Interviewer: How does a helix grip a site where greasy side chains lie among charged residues and exposed loop backbone? That is the problem posed by a DUF2141 domain-containing protein from Curvibacter.

The target sequence is MSILQRAFRVLPAGLVSMFLGAGLAQAADLTVVVGGVTKAEGQVMVALFNDAAGFPRGKVLNGQMTPAKPGQVEVTFKDLAPGTYAVSAYQDLNSNQRLDANMVGMPTEPYGFSRDAKGQFGPPKFGDAAIQVGSEAQRIQFKLSGQ

The starting minibinder, 75 residues long, is DEHKELIKKIKKEFDKEYNKVDDEYDRMVAEVRKMFREGKISKKEEKLLLSILSPLDWGLFATRISFQFLIQQLQ

Predicted structure:
């Protein structure tokens, strides 16, 4: 692979995004492994974000859920365009499809974010949880470490 | 069909009301940060005020993510 081909992949991000939509686009599957599952109760809900302004309180690009199993679970987001993403997960212990919270709004069910990101005062920022999806299938892991 | 149209309407109304609260939270945080930049409060006071606002940040997160999965079940 020539130096020019490597430079092409890096330099014209804006132009590449435009032409990728027109037929040069490559898509990759992202497998998300959620660890730290200590209770085999309910489901693990996994949300994918592709926008810094939308993470974590904005619109979800795609959501997947899977039955909770001790240790870890995984879900796959198919056909993702190359780019920057972030992931949140929580365990819906009582299968009410909500992230349960106490009277002041604090989550009472296990949760976590990609890269095991933690915020200073609230949920983490997109940049702290951000992962890069390229043209090849990828696998990431993080844990349900919050509550 | 009528099912899809109802879901779109619910999502639109949720986004409208959610964004009001989300914007107000962002304005409160911005004001606290501005007060620190202008020397009106100490770093310790800034941290305390942001900690007091922190449950609202988490609540907005929990509300949005819960709505996403609930609405997804209807589709």
């Amino acid at each position: 692979m020539s130096i020019l081909q490597r430079a092409f992949r890096v330099l014209p991000a804006g132009l590449v995004s435009m032409f990728l939509g027109a037929g040069l686009a490559q898509a990759a599957d992202l497998t998300v492994v959620v660890g730290g599952v200590t209770k085999a109760e309910g489901q693990v809900m996994v949300a994918l974000f592709n926008d810094a302004a939308g993470f974590p309180r904005g619109k979800v690009l795609n959501g997947q859920m899977t039955p909770a199993k001790p240790g870890q679970v995984e879900v796959t987001f198919k056909d993702l365009a190359p780019g920057t993403y972030a992931v949140s997960a929580y365990q819906d212990l009582n299968s009410n499809q909500r992230l349960d919270a106490n009277m002041v709004g604090m989550p009472t069910e296990p949760y976590g974010f990609s890269r095991d990101a933690k915020g200073q005062f609230g949920p983490p920022k997109f940049g702290d949880a951000a992962i890069q999806v390229g043209s090849e299938a990828q696998r990431i892991q993080f844990k349900l470490s919050g509550q | 069909d009528e099912h899809k149209e109802l879901i779109k309407k619910i999502k639109k109304e949720f986004d409208k009301e959610y964004n009001k609260v989300d914007d107000e939270y962002d304005r409160m945080v911005a004001e606290v940060r501005k007060m620190f930049r202008e020397g009106k409060i100490s770093k310790k006071e800034e941290k305390l005020l942001l900690s007091i606002l922190s449950p609202l940040d988490w609540g907005l997160f929990a509300t949005r993510i819960s709505f996403q999965f609930l609405i997804q079940q209807l589709q």

Designer: It needs nonpolar surfaces that fit and partners for the polar groups it covers. All structures and binding outcomes here are computed predictions, not laboratory measurements.

Interviewer: Take the binder changes Y25->K and F61->R. Y25, on the first helix, rests against target R57, while F61, on the second, sits among target P56, S88, L99, F113 and P123. Is this mutant a stronger binder than the start?

Designer: No, it is predicted to be far weaker, with no reliable bound arrangement. Burying a charge in a mostly nonpolar pocket is a likely cause, though the two changes cannot be separated.

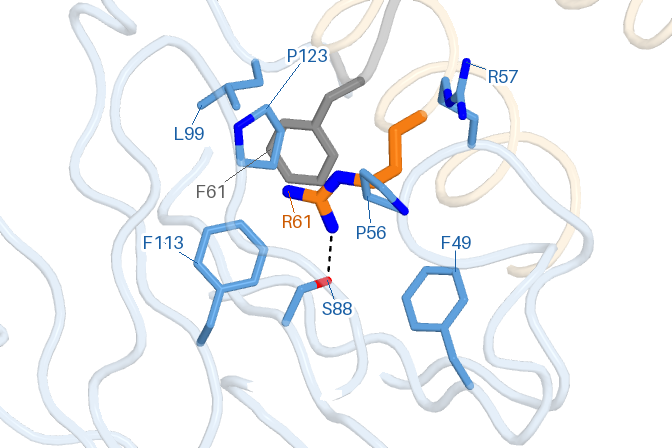
Binder F61->R among target P56, L99, F113 and P123, with the old side chain gray, the new one orange and target residues blue. Dashes in these pictures mark polar contacts in a single prediction; the text counts only contacts that most of the models share.

Interviewer: On the first helix, Y18 hydrogen-bonds to the backbone of target R57. Does Y18->R count as a gain of binding?

Designer: No, it is predicted to lose binding. The arginine lies against target G58, and both binder positions 18 and 64 lose their bonds to the target R57 backbone. Another positive charge may be unwelcome where two arginines already meet.

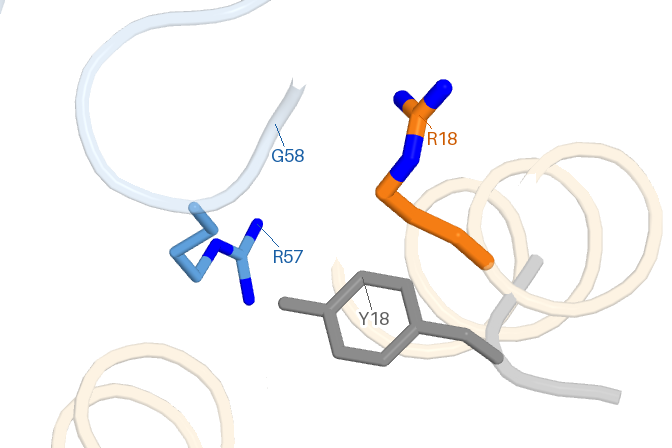
Binder Y18->R beside target R57 and G58.

Interviewer: On the second helix, Q68 touches target V60. Is binding enhanced by Q68->E?

Designer: Yes, predicted binding is enhanced, and this mutant becomes the current lead. The glutamate keeps that contact, hydrogen-bonds to the target V60 backbone and reaches target K59. A negative charge plausibly suits the neighbouring lysine.

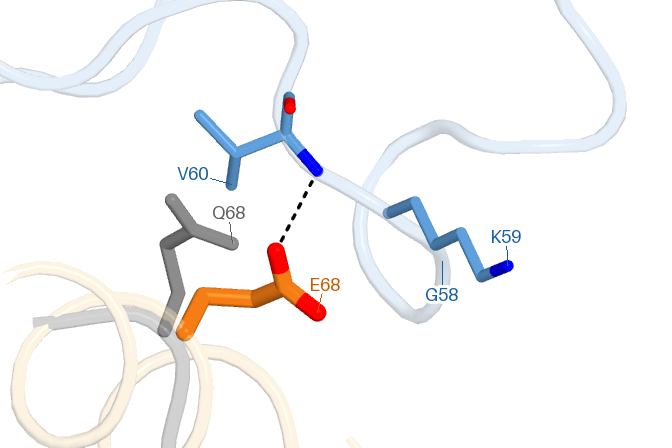
Binder Q68->E beside target G58, K59 and V60.

Interviewer: L70 leans on target Q97. Does L70->T make a stronger binder than the current lead?

Designer: No, the two are predicted to be about equivalent, so the lead keeps leucine. Threonine only grazes target Q97, which suggests that the leucine contact contributes little.

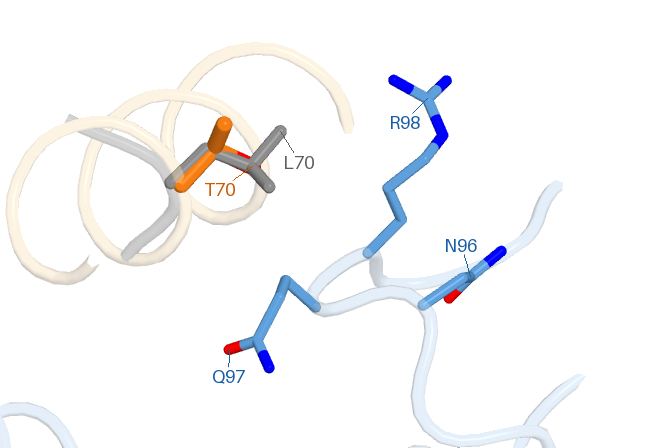
Binder L70->T near target N96, Q97 and R98.

Interviewer: R64 lies along target R57 and G58, bonding to the former's backbone. F69 covers target M45, V46, A47, G63, M65 and Y90. Is R64->D with F69->D a gain-of-binding mutant?

Designer: No, the predicted loss is large, and the binder has no dependable placement. Aspartate is probably too short and too costly to strip of water to cover that nonpolar strand surface, but removing the arginine may also matter.

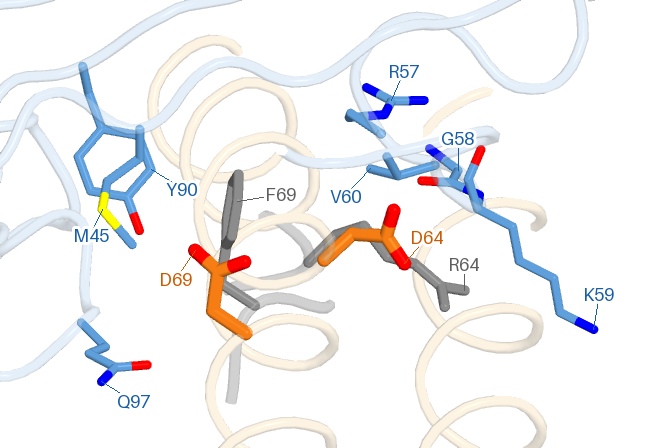
Binder F69->D and R64->D, overlaid on the current lead's pose, near target M45, R57, G58 and Y90.

Interviewer: K47 touches target F121, and Q73 hydrogen-bonds to target Q97. Do K47->F and Q73->V enhance binding?

Designer: Yes, modelled binding is enhanced, and both join the current lead. F47 meets target F121 with an aromatic ring, while V73 gives up the hydrogen bond, still touches target Q97 and adds target M65. Extra nonpolar contact at either end of the interface could explain the gain.

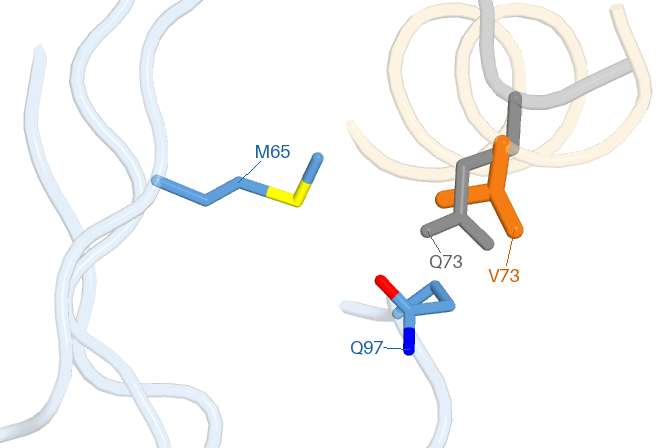
Binder Q73->V beside target M65 and Q97.

Interviewer: G59 makes a backbone-to-backbone hydrogen bond with target G105, and F61 fills the pocket by target L99 and F113. Is the mutant with G59->S and F61->V stronger?

Designer: No, it is expected to bind far more weakly. Serine loses the hydrogen bond, and valine touches target P56, R57 and P123 but misses S88, L99 and F113. An underfilled pocket, a side chain obstructing close backbone approach, or both could be responsible.

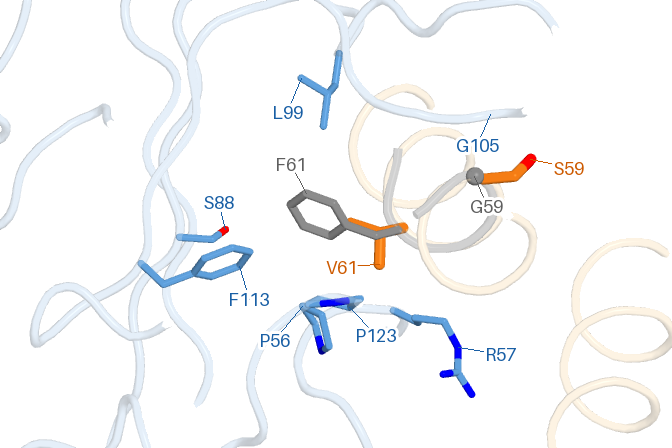
Binder F61->V and G59->S with target P56, L99, G105, F113 and P123.

Interviewer: I65 sits against target Y90 and L99, and R64 holds the target R57 backbone. Should R64->Y with I65->F be considered a gain?

Designer: No, computed binding falls sharply, and no trustworthy complex emerges. Two rigid rings may be too bulky here, although there are no contacts to confirm that.

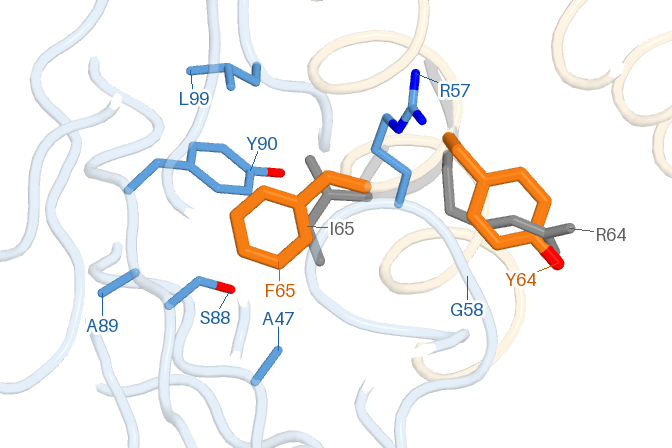
Binder I65->F and R64->Y with target R57, G58, Y90 and L99.

Interviewer: Suppose F47->K restores lysine beside target F121, while R64->K alters that same bonding partner of target R57. Is binding enhanced?

Designer: No, it is predicted to be diminished. Both lysines keep their target neighbours, but the backbone bond from position 64 disappears, as does the one from binder Y18. Losing those bonds or the aromatic contact could account for it.

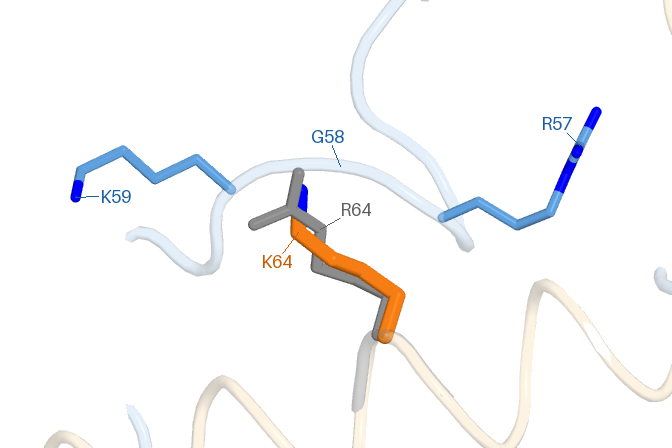
Binder R64->K beside target R57, G58 and K59.

Interviewer: W58 spans target M106, P107, Y111, F113, G122 and P123. Does W58->L bind more strongly than the current lead?

Designer: No, the prediction is weaker binding. Leucine keeps the loop contacts but falls short of Y111 and F113 on the target's strand. The broad tryptophan ring seems to be valuable for reaching both.

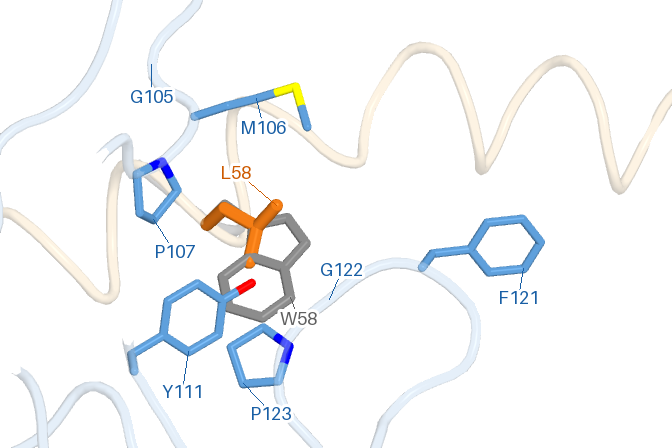
Binder W58->L among target M106, P107, Y111 and P123.

Interviewer: Now pair W58->L with F61->W, in the adjoining pocket by target L99 and F113. Does that gain binding?

Designer: No, it loses heavily in the prediction. W61 reaches target Y111 but loses target S88, and binder S54 loses its bond to the target F121 backbone. Since W58->L alone costs less, the larger ring probably adds harm in this setting, perhaps by shifting the helix.

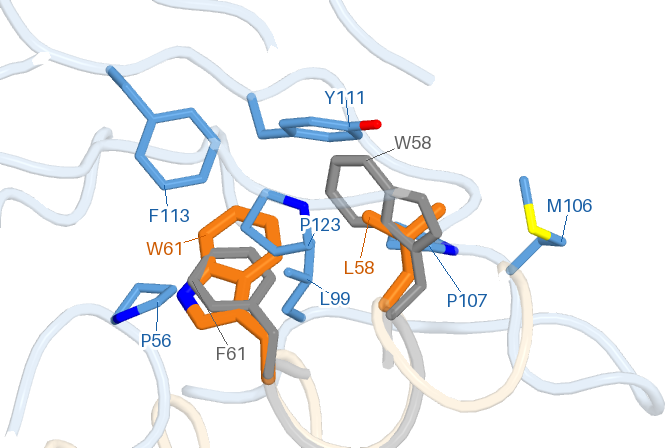
Binder F61->W and W58->L among target P56, L99, M106, Y111 and F113.

Interviewer: L60 touches target R57, while E68 contacts target K59 and bonds to the target V60 backbone. Is binding enhanced by L60->H with E68->R?

Designer: No, expected binding is greatly diminished, leaving the binder's position uncertain. Reversing the charge beside target K59 could cause repulsion, though the histidine may share the blame.

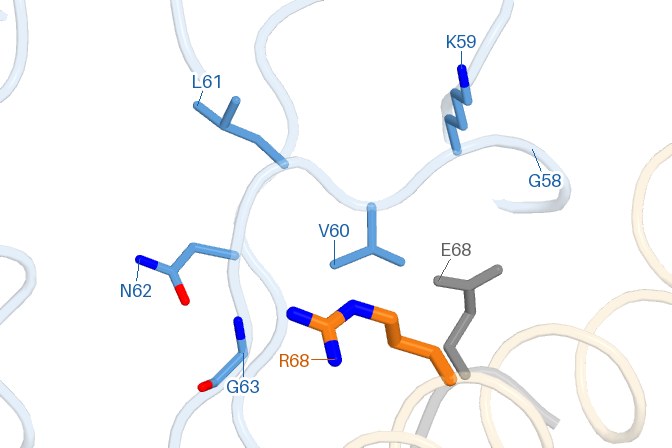
Binder E68->R near target K59, V60 and G63.

Interviewer: Binder D57 forms a salt bridge with target R57 and touches target G122 and P123. R64 bonds to the target R57 backbone. Do D57->P and R64->K give a stronger binder?

Designer: No, predicted binding is roughly equivalent, and neither change is kept. Proline rests on target R57 and P123, while the salt bridge and the bond from position 64 vanish. The contacts do not explain why this costs so little, but it cautions against calling either interaction essential.

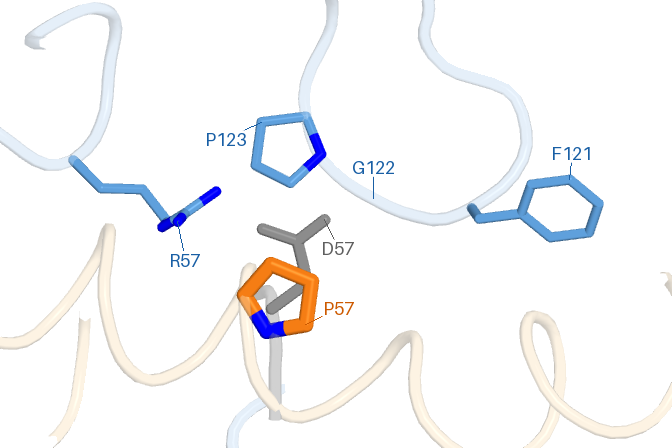
Binder D57->P with target R57, G122 and P123.

Interviewer: S54 touches target F121 and hydrogen-bonds to its backbone. Is S54->Q a gain-of-binding change?

Designer: No, it is modelled as a loss. Glutamine makes both of the same contacts, so they offer no explanation. Holding a longer, more flexible side chain still may simply cost more.

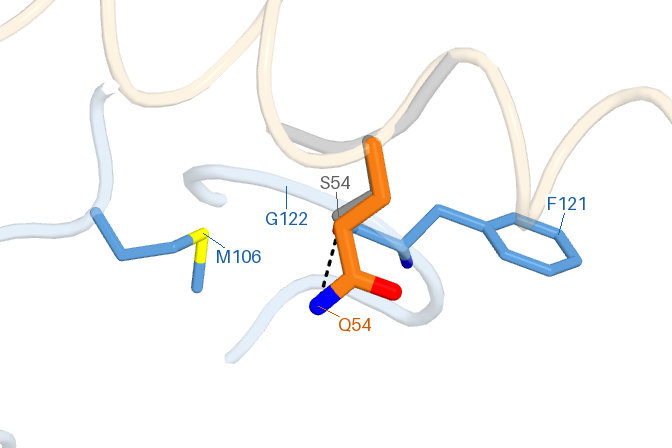
Binder S54->Q near target M106, F121 and G122.

Interviewer: Consider D57->N, at the salt bridge to target R57, together with L70->T, at the contact with target Q97. Is binding enhanced?

Designer: Yes, the prediction improves, and both enter the current lead. N57 hydrogen-bonds to target R57 and to the target F121 backbone, while T70 only brushes its neighbouring loop. Because L70->T alone is neutral in an earlier lead, asparagine is the likelier contributor. Its amide can both donate and accept hydrogen bonds, which may help it link two target loops.

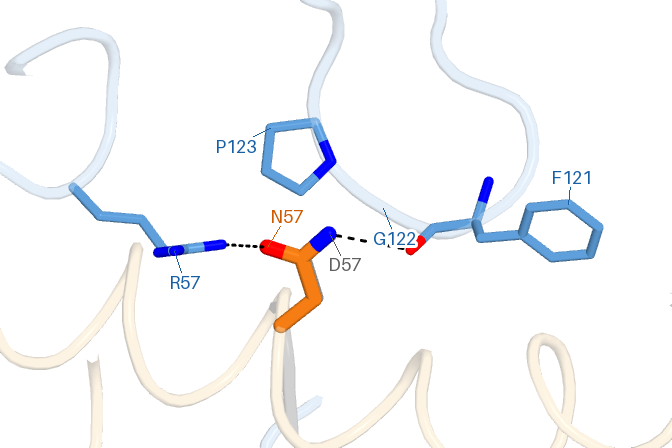
Binder D57->N with target R57, F121 and G122.

Interviewer: F47 meets target F121, and F69 covers the strand patch around target M45 and Y90. Does F47->R with F69->H count as a gain?

Designer: No, it is predicted to lose binding. R47 still touches target F121. H69 hydrogen-bonds to target Y90 but leaves target V46, A47 and G63, and binder E68 loses its backbone bond. The new polar contacts apparently fail to repay what the two phenylalanines provide.

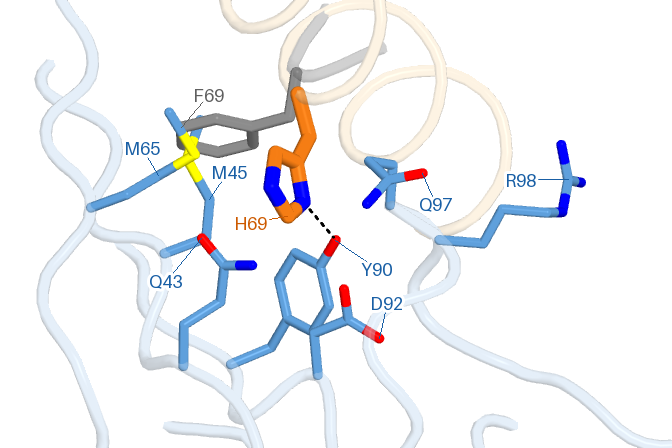
Binder F69->H among target M45, M65, Y90, D92 and Q97.

Interviewer: S66 touches target R98 and bonds to the target L99 backbone, while T70 skims target N96, Q97 and R98. Is the mutant with S66->W and T70->Y stronger than the current lead?

Designer: No, it is computed to be far weaker. W66 stays against target R98 without the hydrogen bond, and Y70 hardly reaches target Q97. Farther away, binder W58 loses target F113, so the added bulk may unseat the helix.

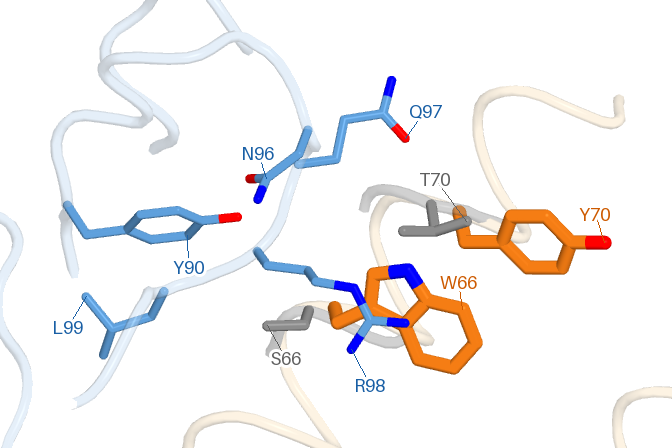
Binder S66->W and T70->Y beside target Q97, R98 and L99.

Interviewer: Which design comes out best overall?

Designer: The one carrying K47->F, D57->N, Q68->E, L70->T and Q73->V. It is predicted to bind far better than the start, with a confidently modelled interface.

Its sequence is DEHKELIKKIKKEFDKEYNKVDDEYDRMVAEVRKMFREGKISKKEEFLLLSILSPLNWGLFATRISFEFTIQVLQ

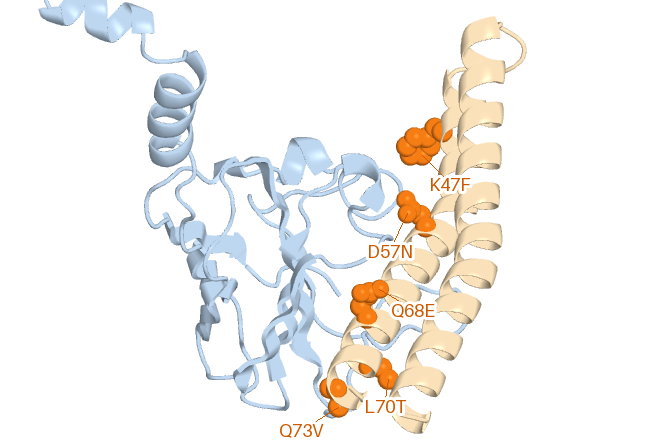
The whole final complex, with the target pale blue, the binder pale orange and side chains that differ from the start as orange spheres.

Interviewer: What does this target want from a binder?

Designer: The predictions favor an aromatic core on the binder's second helix: W58 reaching target Y111 and F113, F61 in the pocket by target L99, and F69 over the strands, with I65 between those two phenylalanines. Nonpolar F47 and V73 are favored as a pair at the ends.

Around that core, they favor hydrogen bonds to the target's backbone, from small residues at binder positions 54, 59 and 66, an amide at 57 and a glutamate at 68. Target R57 is held by binder Y18, Y25 and R64, with salt bridges from binder D22 and D26, although those two acids are never varied. Binder position 70 accepts leucine or threonine.

The predictions argue against shrinking W58, lengthening S54 or placing arginine at 18. With less certainty about each position, because the changes come in pairs, they also disfavor resizing F61, charged or polar residues at 61 and 69, positive charge at 68, and bulky rings at 64 through 66.